# Side-chain swaps in an antibody Fv against a DUF2922 protein

The target was a DUF2922 domain-containing protein from Staphylococcus auricularis.

Target sequence: MNQTLELIFTDHTNKQIKLSLPNIITVPSETVVRDNMKALLDLDILRPTSGIPSRIHSAQLISKTTQTIFTYQPAHA

Starting Fv, heavy (H:) and light (L:) chains, each numbered sequentially: VH: QVQLVQSGAEVKKPGSSVKVSCKASGGTFGKHLISWVRQAPGQGLEWMGGIVPKIDLPNYAQKFQGRVTITADESTSTAYMELSSLRSEDTAVYYCARGEQLQSPLDFWGQGTLVTVSS VL: DIQMTQSPSSLSASVGDRVTITCRASQSISSYLNWYQQKPGKAPKLLIYAASKLQSGVPSRFSGSGSGTDFTLTISSLQPEDFATYYCQQDDEFPFTFGQGTKVEIK

The predicted pose of the binder on its target:
Amino acid sequence: MNQTLELIFTDHTNKQIKLSLPNIITVPSETVVRDNMKALLDLDILRPTSGIPSRIHSAQLISKTTQTIFTYQPAHA
Amino acid sequence: QVQLVQSGAEVKKPGSSVKVSCKASGGTFGKHLISWVRQAPGQGLEWMGGIVPKIDLPNYAQKFQGRVTITADESTSTAYMELSSLRSEDTAVYYCARGEQLQSPLDFWGQGTLVTVSS
Amino acid sequence: DIQMTQSPSSLSASVGDRVTITCRASQSISSYLNWYQQKPGKAPKLLIYAASKLQSGVPSRFSGSGSGTDFTLTISSLQPEDFATYYCQQDDEFPFTFGQGTKVEIK
């Protein structure tokens, strides 16, 4: 499974700060996600260089698939 | 001050599982990232996954997803890494290591646990 | 996943030499780059964090520089106790990844 859980927080200026958790097999419930996002803020364990998160904003599960239509063929020497 | 003491070496057969423990002392336990890092003989370091004990969202490297389970028990200040369906290439030293925050260096390391997988 | 590539894979040097090890990330990791030293049979030891910050208790002959994708560990005057393997590691995003290591040997 190629799924990533994105946790979106905002700082006091409403700038978004993202924590990505890749390689998710079991999708957590909304309750688990909300509780853990609150815990992340309360534990003060998030220290991104782009700002200090203060509020929960959203969470998303993202899947990406790639299908190759063609690929480069090296020039015949 | 912070110390991480791991369980002893293990010898396992292919197809079995191993569970390595990592007991923390000398600091707080529940609010720090505990990572598991392995090193096969003569090879480099490989991050397997991590957990913050108070957070119910462990994360694993894709290579180990489906075979590794990382857990923590706050009452004993102990983290665990269980690796299943063992193969000979899983022979390695397994380290636990602590980072103060999610995006922080691994500043405290356990002594390592040698797991040997042989038939 | 972010690939971390170290160069060189090994080097030989004499006591007193200036040693430079490079680390390249496959995408920008800002300054989320750490350097570790490891001696045979021992756990890794943190030397540098946040690309350039010296860990407490680490000699000032160790320094780090860089940001974005290209990073450097420098040992200004190599000492006998510095013969070890050095690893870079990114902590910008999960999964955390290490470089393949650089072995520094006595000439």

All structures and outcomes here were computed, not measured, with each effect judged by comparing predicted interfaces.

## L:F94L

L:F94, in CDR-L3, rested against the target's L21 and P22 (target residues carry no prefix). Swapping it for leucine was predicted to weaken binding. The leucine still met P22 but no longer reached L21, suggesting that the broader ring was needed to cover this hydrophobic stretch of strand. The starting Fv remained the working design.

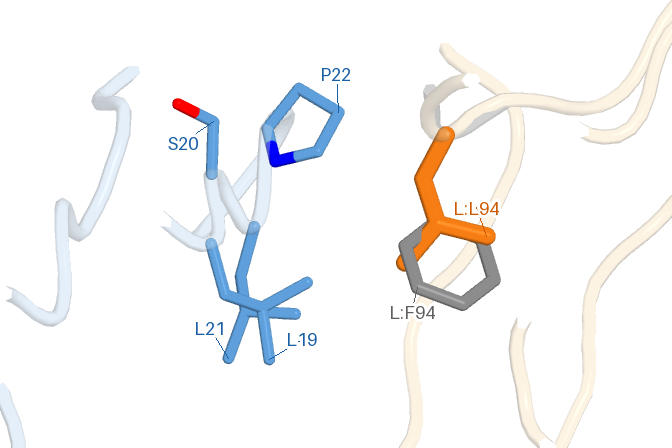
L:F94L beside target L21 and P22, with the old side chain gray, the new one orange and target residues blue. In every panel, a dashed line is a polar contact in that particular model; the description keeps to bonds found in a majority of the models.

## H:L57Y

In CDR-H2, H:L57 lay among L21, P28 and N36. The tyrosine mutant was predicted to bind far more weakly and was dropped. It could not be placed reliably on the target, so its contacts were unknown. Plausibly the ring was too bulky for this largely nonpolar site, and its hydroxyl may have lacked a partner.

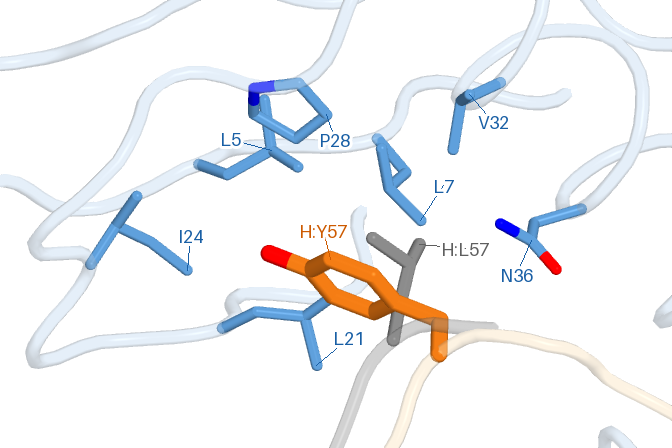
H:L57Y with target L21, P28 and N36.

## H:Q101F

H:Q101 of CDR-H3 hydrogen-bonded to the backbone of D44 and leaned against I45 and R47, all in a target loop. Phenylalanine here was computed to be favorable, and the mutant became the working design.

The bond to D44 disappeared, but the ring stayed against I45 and R47, while nearby H:Q103 gained contact with R47 and a hydrogen bond to its backbone. An aromatic face can cover both a branched hydrocarbon and the long stem of an arginine, which probably outweighed the lost bond.

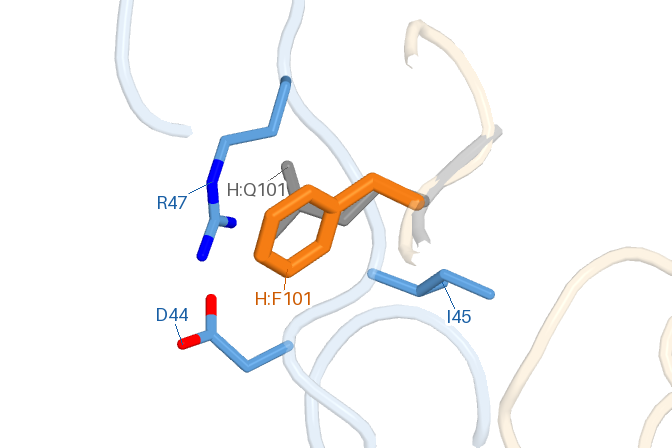
H:Q101F with target D44, I45 and R47.

## H:L33N

H:L33, in CDR-H1, had no steady contact with the target. Asparagine left predicted binding about the same and was not adopted. It made no steady contact either. Elsewhere, H:N59 and H:Q103 lost their hydrogen bonds to the backbones of P22 and R47, and H:L102 slipped off I45, apparently at little net cost.

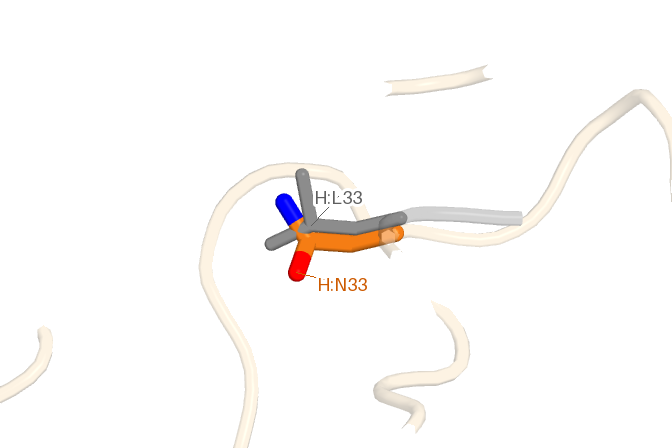
H:L33N, with no target residue close enough to be drawn.

## H:I55Q

H:I55 of CDR-H2 sat against a target helix, touching N36, A39, L40 and L43. Glutamine was predicted to weaken binding severely and was rejected. The model gave no dependable arrangement of the complex. A likely explanation was that this mostly hydrophobic helix face offered a polar amide little in return for the water it would have to shed.

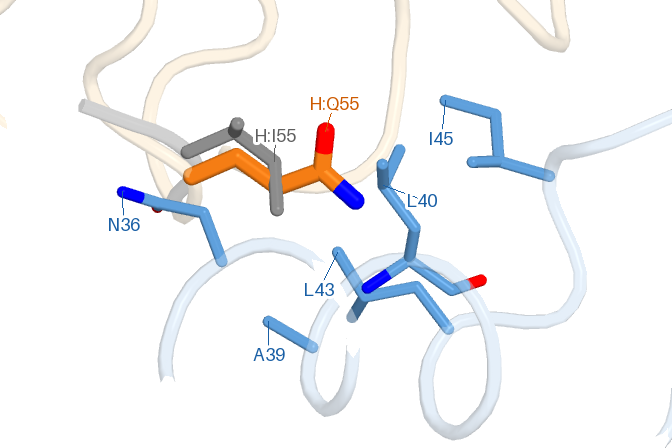
H:I55Q laid onto the earlier design's pose, with target N36, A39, L40 and L43.

## H:Q103W

In the working design, H:Q103 of CDR-H3 touched R47 and hydrogen-bonded to its backbone. The swap to tryptophan was computed to be strongly unfavorable and was discarded.

The tryptophan contacted L19 and R47 and bonded to R47 through its own backbone. H:K31 gained contact with I45, and L:Y32 and L:D91 made new interactions with R47. However, H:F101 lost R47, and L:Y32 lost its hydrogen bonds to the backbones of R47 and T49. The large indole seemed to have won its contacts by disturbing its neighbors' fit around the loop.

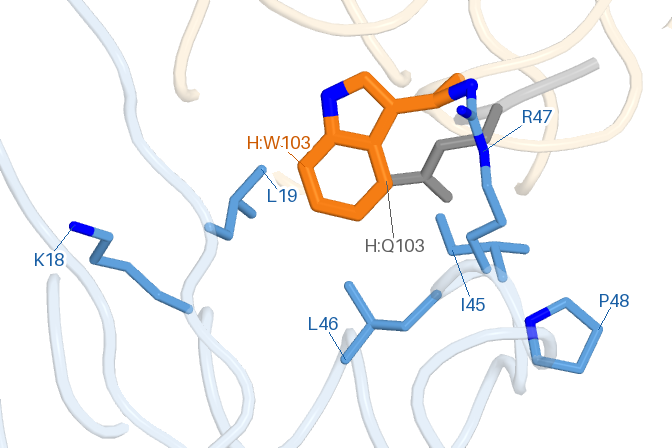
H:Q103W with target L19, I45 and R47.

## H:D56Y

H:D56, in CDR-H2, used its backbone to hydrogen-bond to N36. With tyrosine in its place, the Fv was predicted to bind much more weakly, and aspartate stayed. The bond to N36 survived, but more distant ones were lost: H:Q65 to the backbone of N23, and H:Q103 and L:Y32 to that of R47. The bulky ring added no contact and may have shifted how the whole Fv sat.

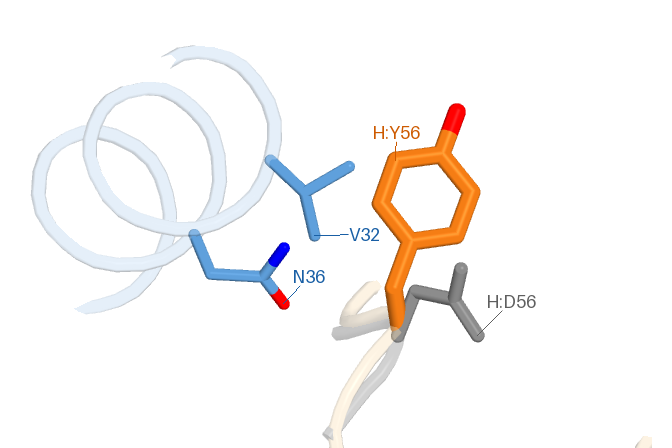
H:D56Y with target V32 and N36.

## L:P95D

L:P95 of CDR-L3 only grazed P22. Aspartate was predicted to weaken binding greatly and was not kept.

The new residue did contact P22, and the light chain gained interactions between L:D1 and N23 and from L:E93 and L:F94 to S20. Meanwhile H:I55 lost N36 and L43, and H:Q103 lost its bond to R47. Proline restricts backbone shape, so removing it may have reshaped the loop and tipped the Fv toward the strand, at the expense of the helix.

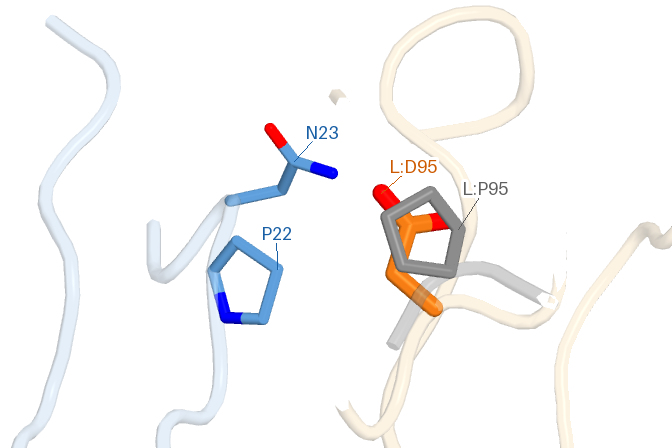
L:P95D with target P22 and N23.

## H:L57F

H:L57 now touched L5, L21 and N36. Phenylalanine was computed to be unfavorable, though less so than tyrosine had been, and leucine was retained. The ring kept those contacts and added P28, but H:Q65 lost its bond to the backbone of N23. Together, the two aromatic mutants suggested a site better shaped for leucine, with tyrosine's hydroxyl adding a further penalty.

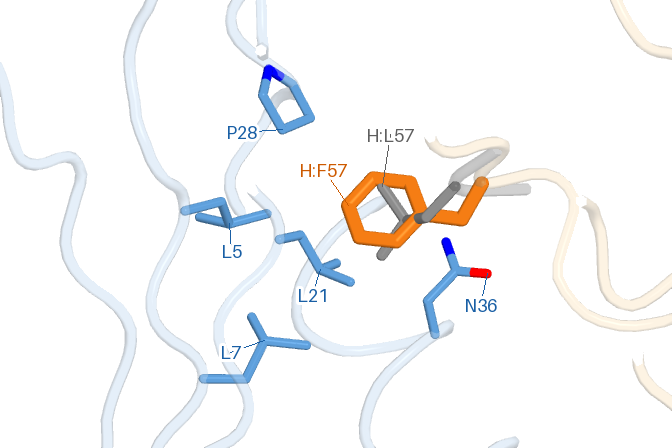
H:L57F with target L5, L21, P28 and N36.

## H:D56R

This swap put a long, positive side chain at H:D56, whose backbone bonded to N36. The mutant was predicted to bind more weakly and was set aside. Arginine made no steady target contact, H:L102 lost I45, and H:Q103 let go of R47. Since neutral tyrosine had also fared poorly, size seemed a likelier common cause than charge reversal.

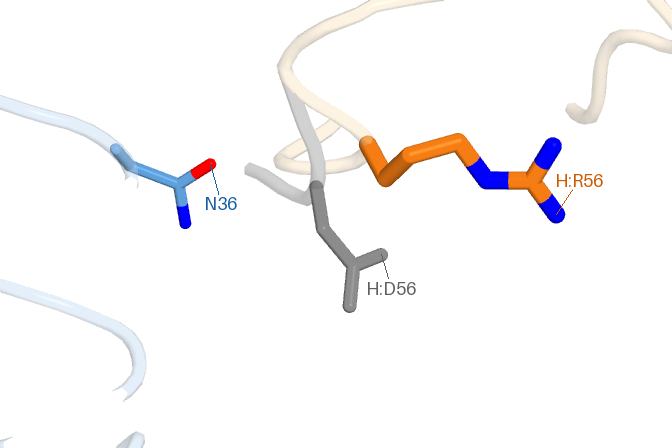
H:D56R with target N36.

## H:V52M

H:V52 of CDR-H2 rested on I45. Methionine was computed to be highly unfavorable, so the working design kept valine. No trustworthy pose emerged from which to read contacts. Both residues are hydrophobic, which pointed to shape: the space beside I45 may have fitted a short, branched side chain but not a longer one.

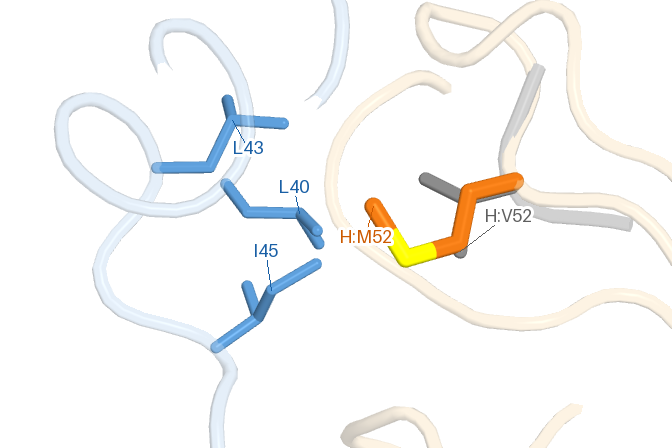
H:V52M with target L40, L43 and I45.

## L:Y32M

L:Y32, in CDR-L1, hydrogen-bonded to the backbones of R47 and T49 and lay against P48 and T49. The methionine mutant was predicted to bind more tightly and became the working design, carrying H:F101 with it.

Methionine touched only T49. The tyrosine's hydrogen bonds were gone, H:Q103 lost R47, and H:L102 lost I45. The contacts therefore did not explain the gain, although a flexible side chain might have suited the target loop better than a rigid ring.

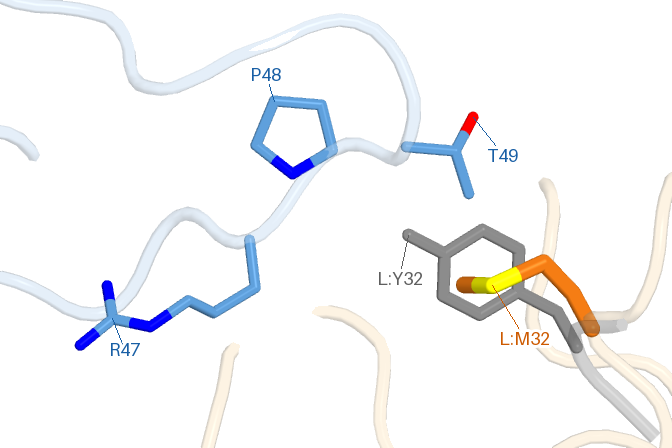
L:Y32M with target R47, P48 and T49.

## H:L102V

H:L102 of CDR-H3 touched L19 and L46 and formed a backbone-to-backbone hydrogen bond with I45. Valine was computed to be roughly neutral and was not taken forward. It preserved these interactions and also nestled against I45. A main-chain bond needs no particular side chain, and either aliphatic residue appeared adequate for the hydrophobic surroundings.

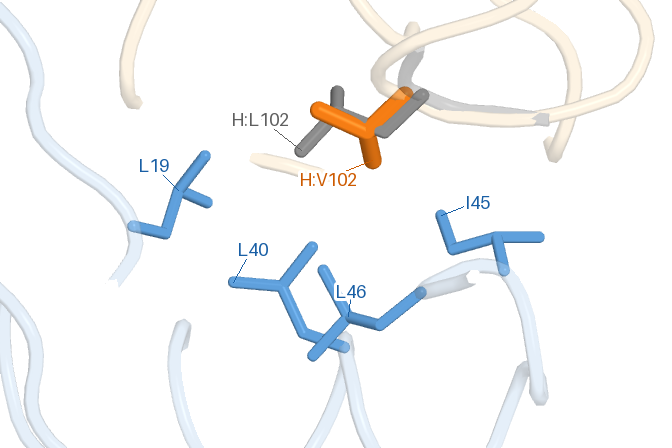
H:L102V with target L19, I45 and L46.

## H:D56T

H:D56 still met N36 only through its backbone. Threonine was predicted to strengthen binding, and it joined H:F101 and L:M32 in the working design.

The backbone bond remained, and the threonine side chain now hydrogen-bonded to N36 as well. Its hydroxyl, close to the main chain, can donate to or accept from an asparagine amide. Compact size and a well-placed polar group probably distinguished it from tyrosine and arginine.

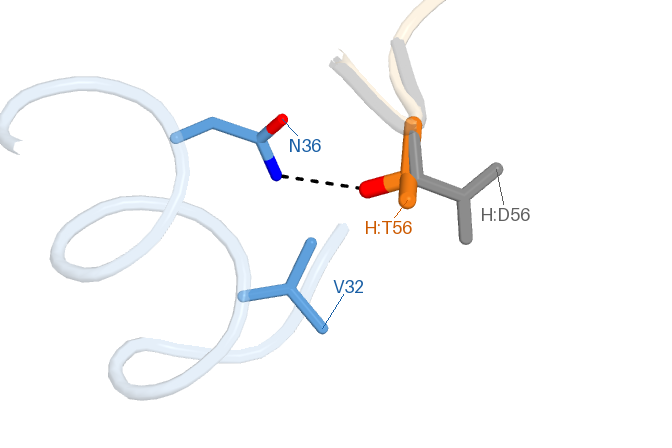
H:D56T with target V32 and N36.

## H:N59V

H:N59, in CDR-H2, hydrogen-bonded to the backbone of P22. Predicted binding barely changed with valine, and asparagine was kept. Valine replaced the bond with nonpolar contact against P22, while H:L57 regained L21 and H:Q65 came against N23. The added packing seemed to balance the lost polar interaction.

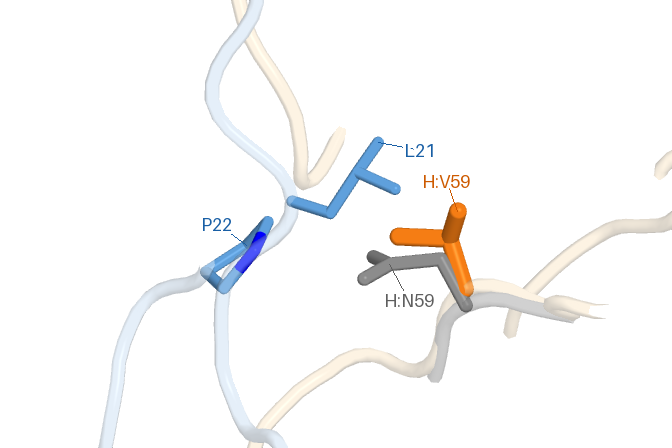
H:N59V with target L21 and P22.

## H:L102V with H:T56 present

The valine swap was next made in the threonine-containing design, where H:L102 still touched L19 and L46 and bonded to the backbone of I45. It was again computed to make little difference, and leucine stayed. Valine kept those interactions and added contact with I45 as before, and H:L57 picked up L21. The tolerance thus held in both backgrounds.

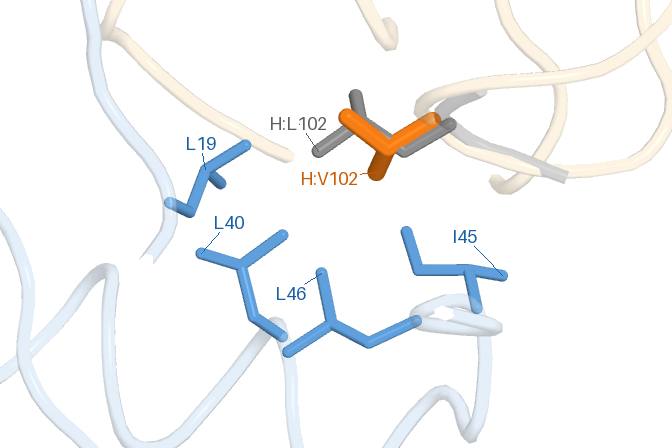
H:L102V in the H:T56 design, with target L19, I45 and L46.

## H:I55H

H:I55 continued to cover N36, A39, L40 and L43 on the helix. The histidine mutant was predicted to bind far more weakly and was rejected. Histidine gained a hydrogen bond to N36 and stayed against N36 and L40, but lost A39 and L43. As with glutamine, a polar side chain appeared to be a poor substitute for hydrophobic coverage here, even when it found a bonding partner.

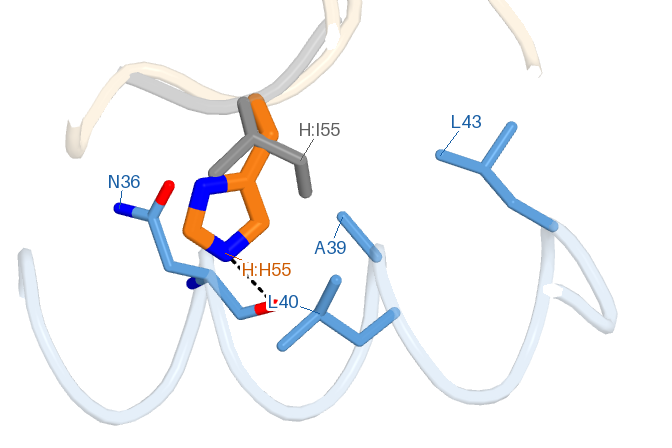
H:I55H with target N36, A39, L40 and L43.

## L:D91Y

L:D91 of CDR-L3 made no steady contact with the target. Tyrosine had essentially no effect on predicted binding and was not adopted. It too stayed clear of the target, which probably explained why so large a change in chemistry mattered so little.

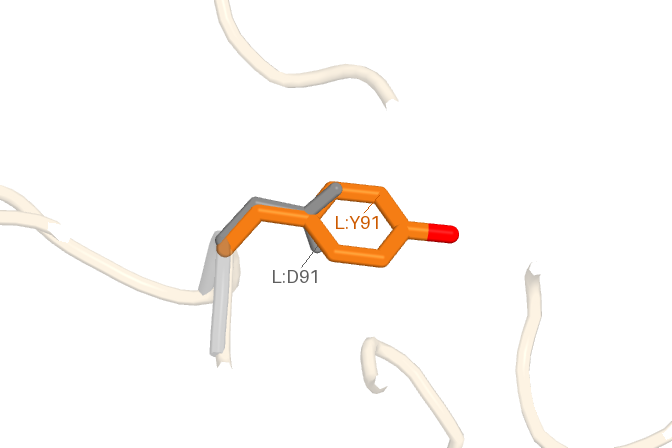
L:D91Y, with no target residue near enough to be drawn.

## H:D56T/H:Q101F/L:Y32M

The best design overall combined H:D56T/H:Q101F/L:Y32M. It was predicted to bind far more tightly than the starting Fv, and its interface was modelled with confidence.

Final sequence: VH: QVQLVQSGAEVKKPGSSVKVSCKASGGTFGKHLISWVRQAPGQGLEWMGGIVPKITLPNYAQKFQGRVTITADESTSTAYMELSSLRSEDTAVYYCARGEFLQSPLDFWGQGTLVTVSS VL: DIQMTQSPSSLSASVGDRVTITCRASQSISSMLNWYQQKPGKAPKLLIYAASKLQSGVPSRFSGSGSGTDFTLTISSLQPEDFATYYCQQDDEFPFTFGQGTKVEIK

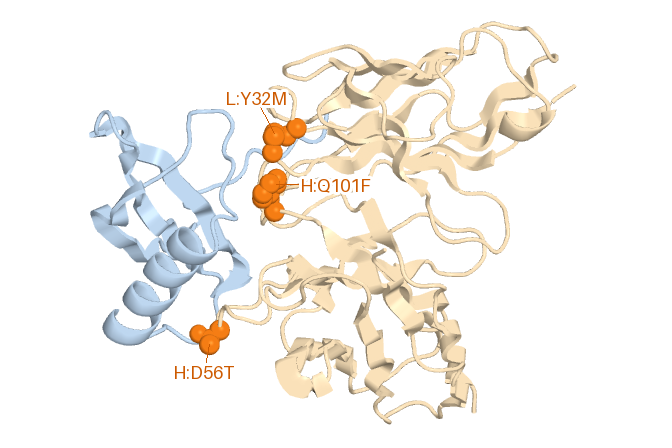
The whole final complex, with the target pale blue, the binder pale orange and side chains that differ from the start as orange spheres.

## What the target wanted from a binder

The predictions favored compact, closely fitting side chains in CDR-H2. H:55 called for a hydrophobic residue such as isoleucine across A39, L40 and L43, H:52 for a short, branched one beside I45, and H:57 for leucine over an aromatic ring. At H:56 they favored threonine, small and able to hydrogen-bond to N36.

Along the target loop, they preferred phenylalanine at H:101 against I45 and R47. Leucine or valine served at H:102, whose backbone paired with that of I45. Methionine was preferred to tyrosine at L:32, beside T49, for reasons that remained unclear.

On the strand, the predictions favored phenylalanine at L:94 over L21 and P22, with proline retained at L:95, while H:59 accepted asparagine or valine. H:K31 and H:K54 also touched L43, and framework residues H:Y60, H:Q62 and H:Q65 met N23, but none of these was varied.

The swaps to avoid, by these predictions, were polar residues at H:55, extra bulk at H:52, H:56, H:57 or H:103, and leucine at L:94 or aspartate at L:95. New contacts alone were a poor guide, since several mutants gained them while losing others across the interface and were predicted to bind more weakly.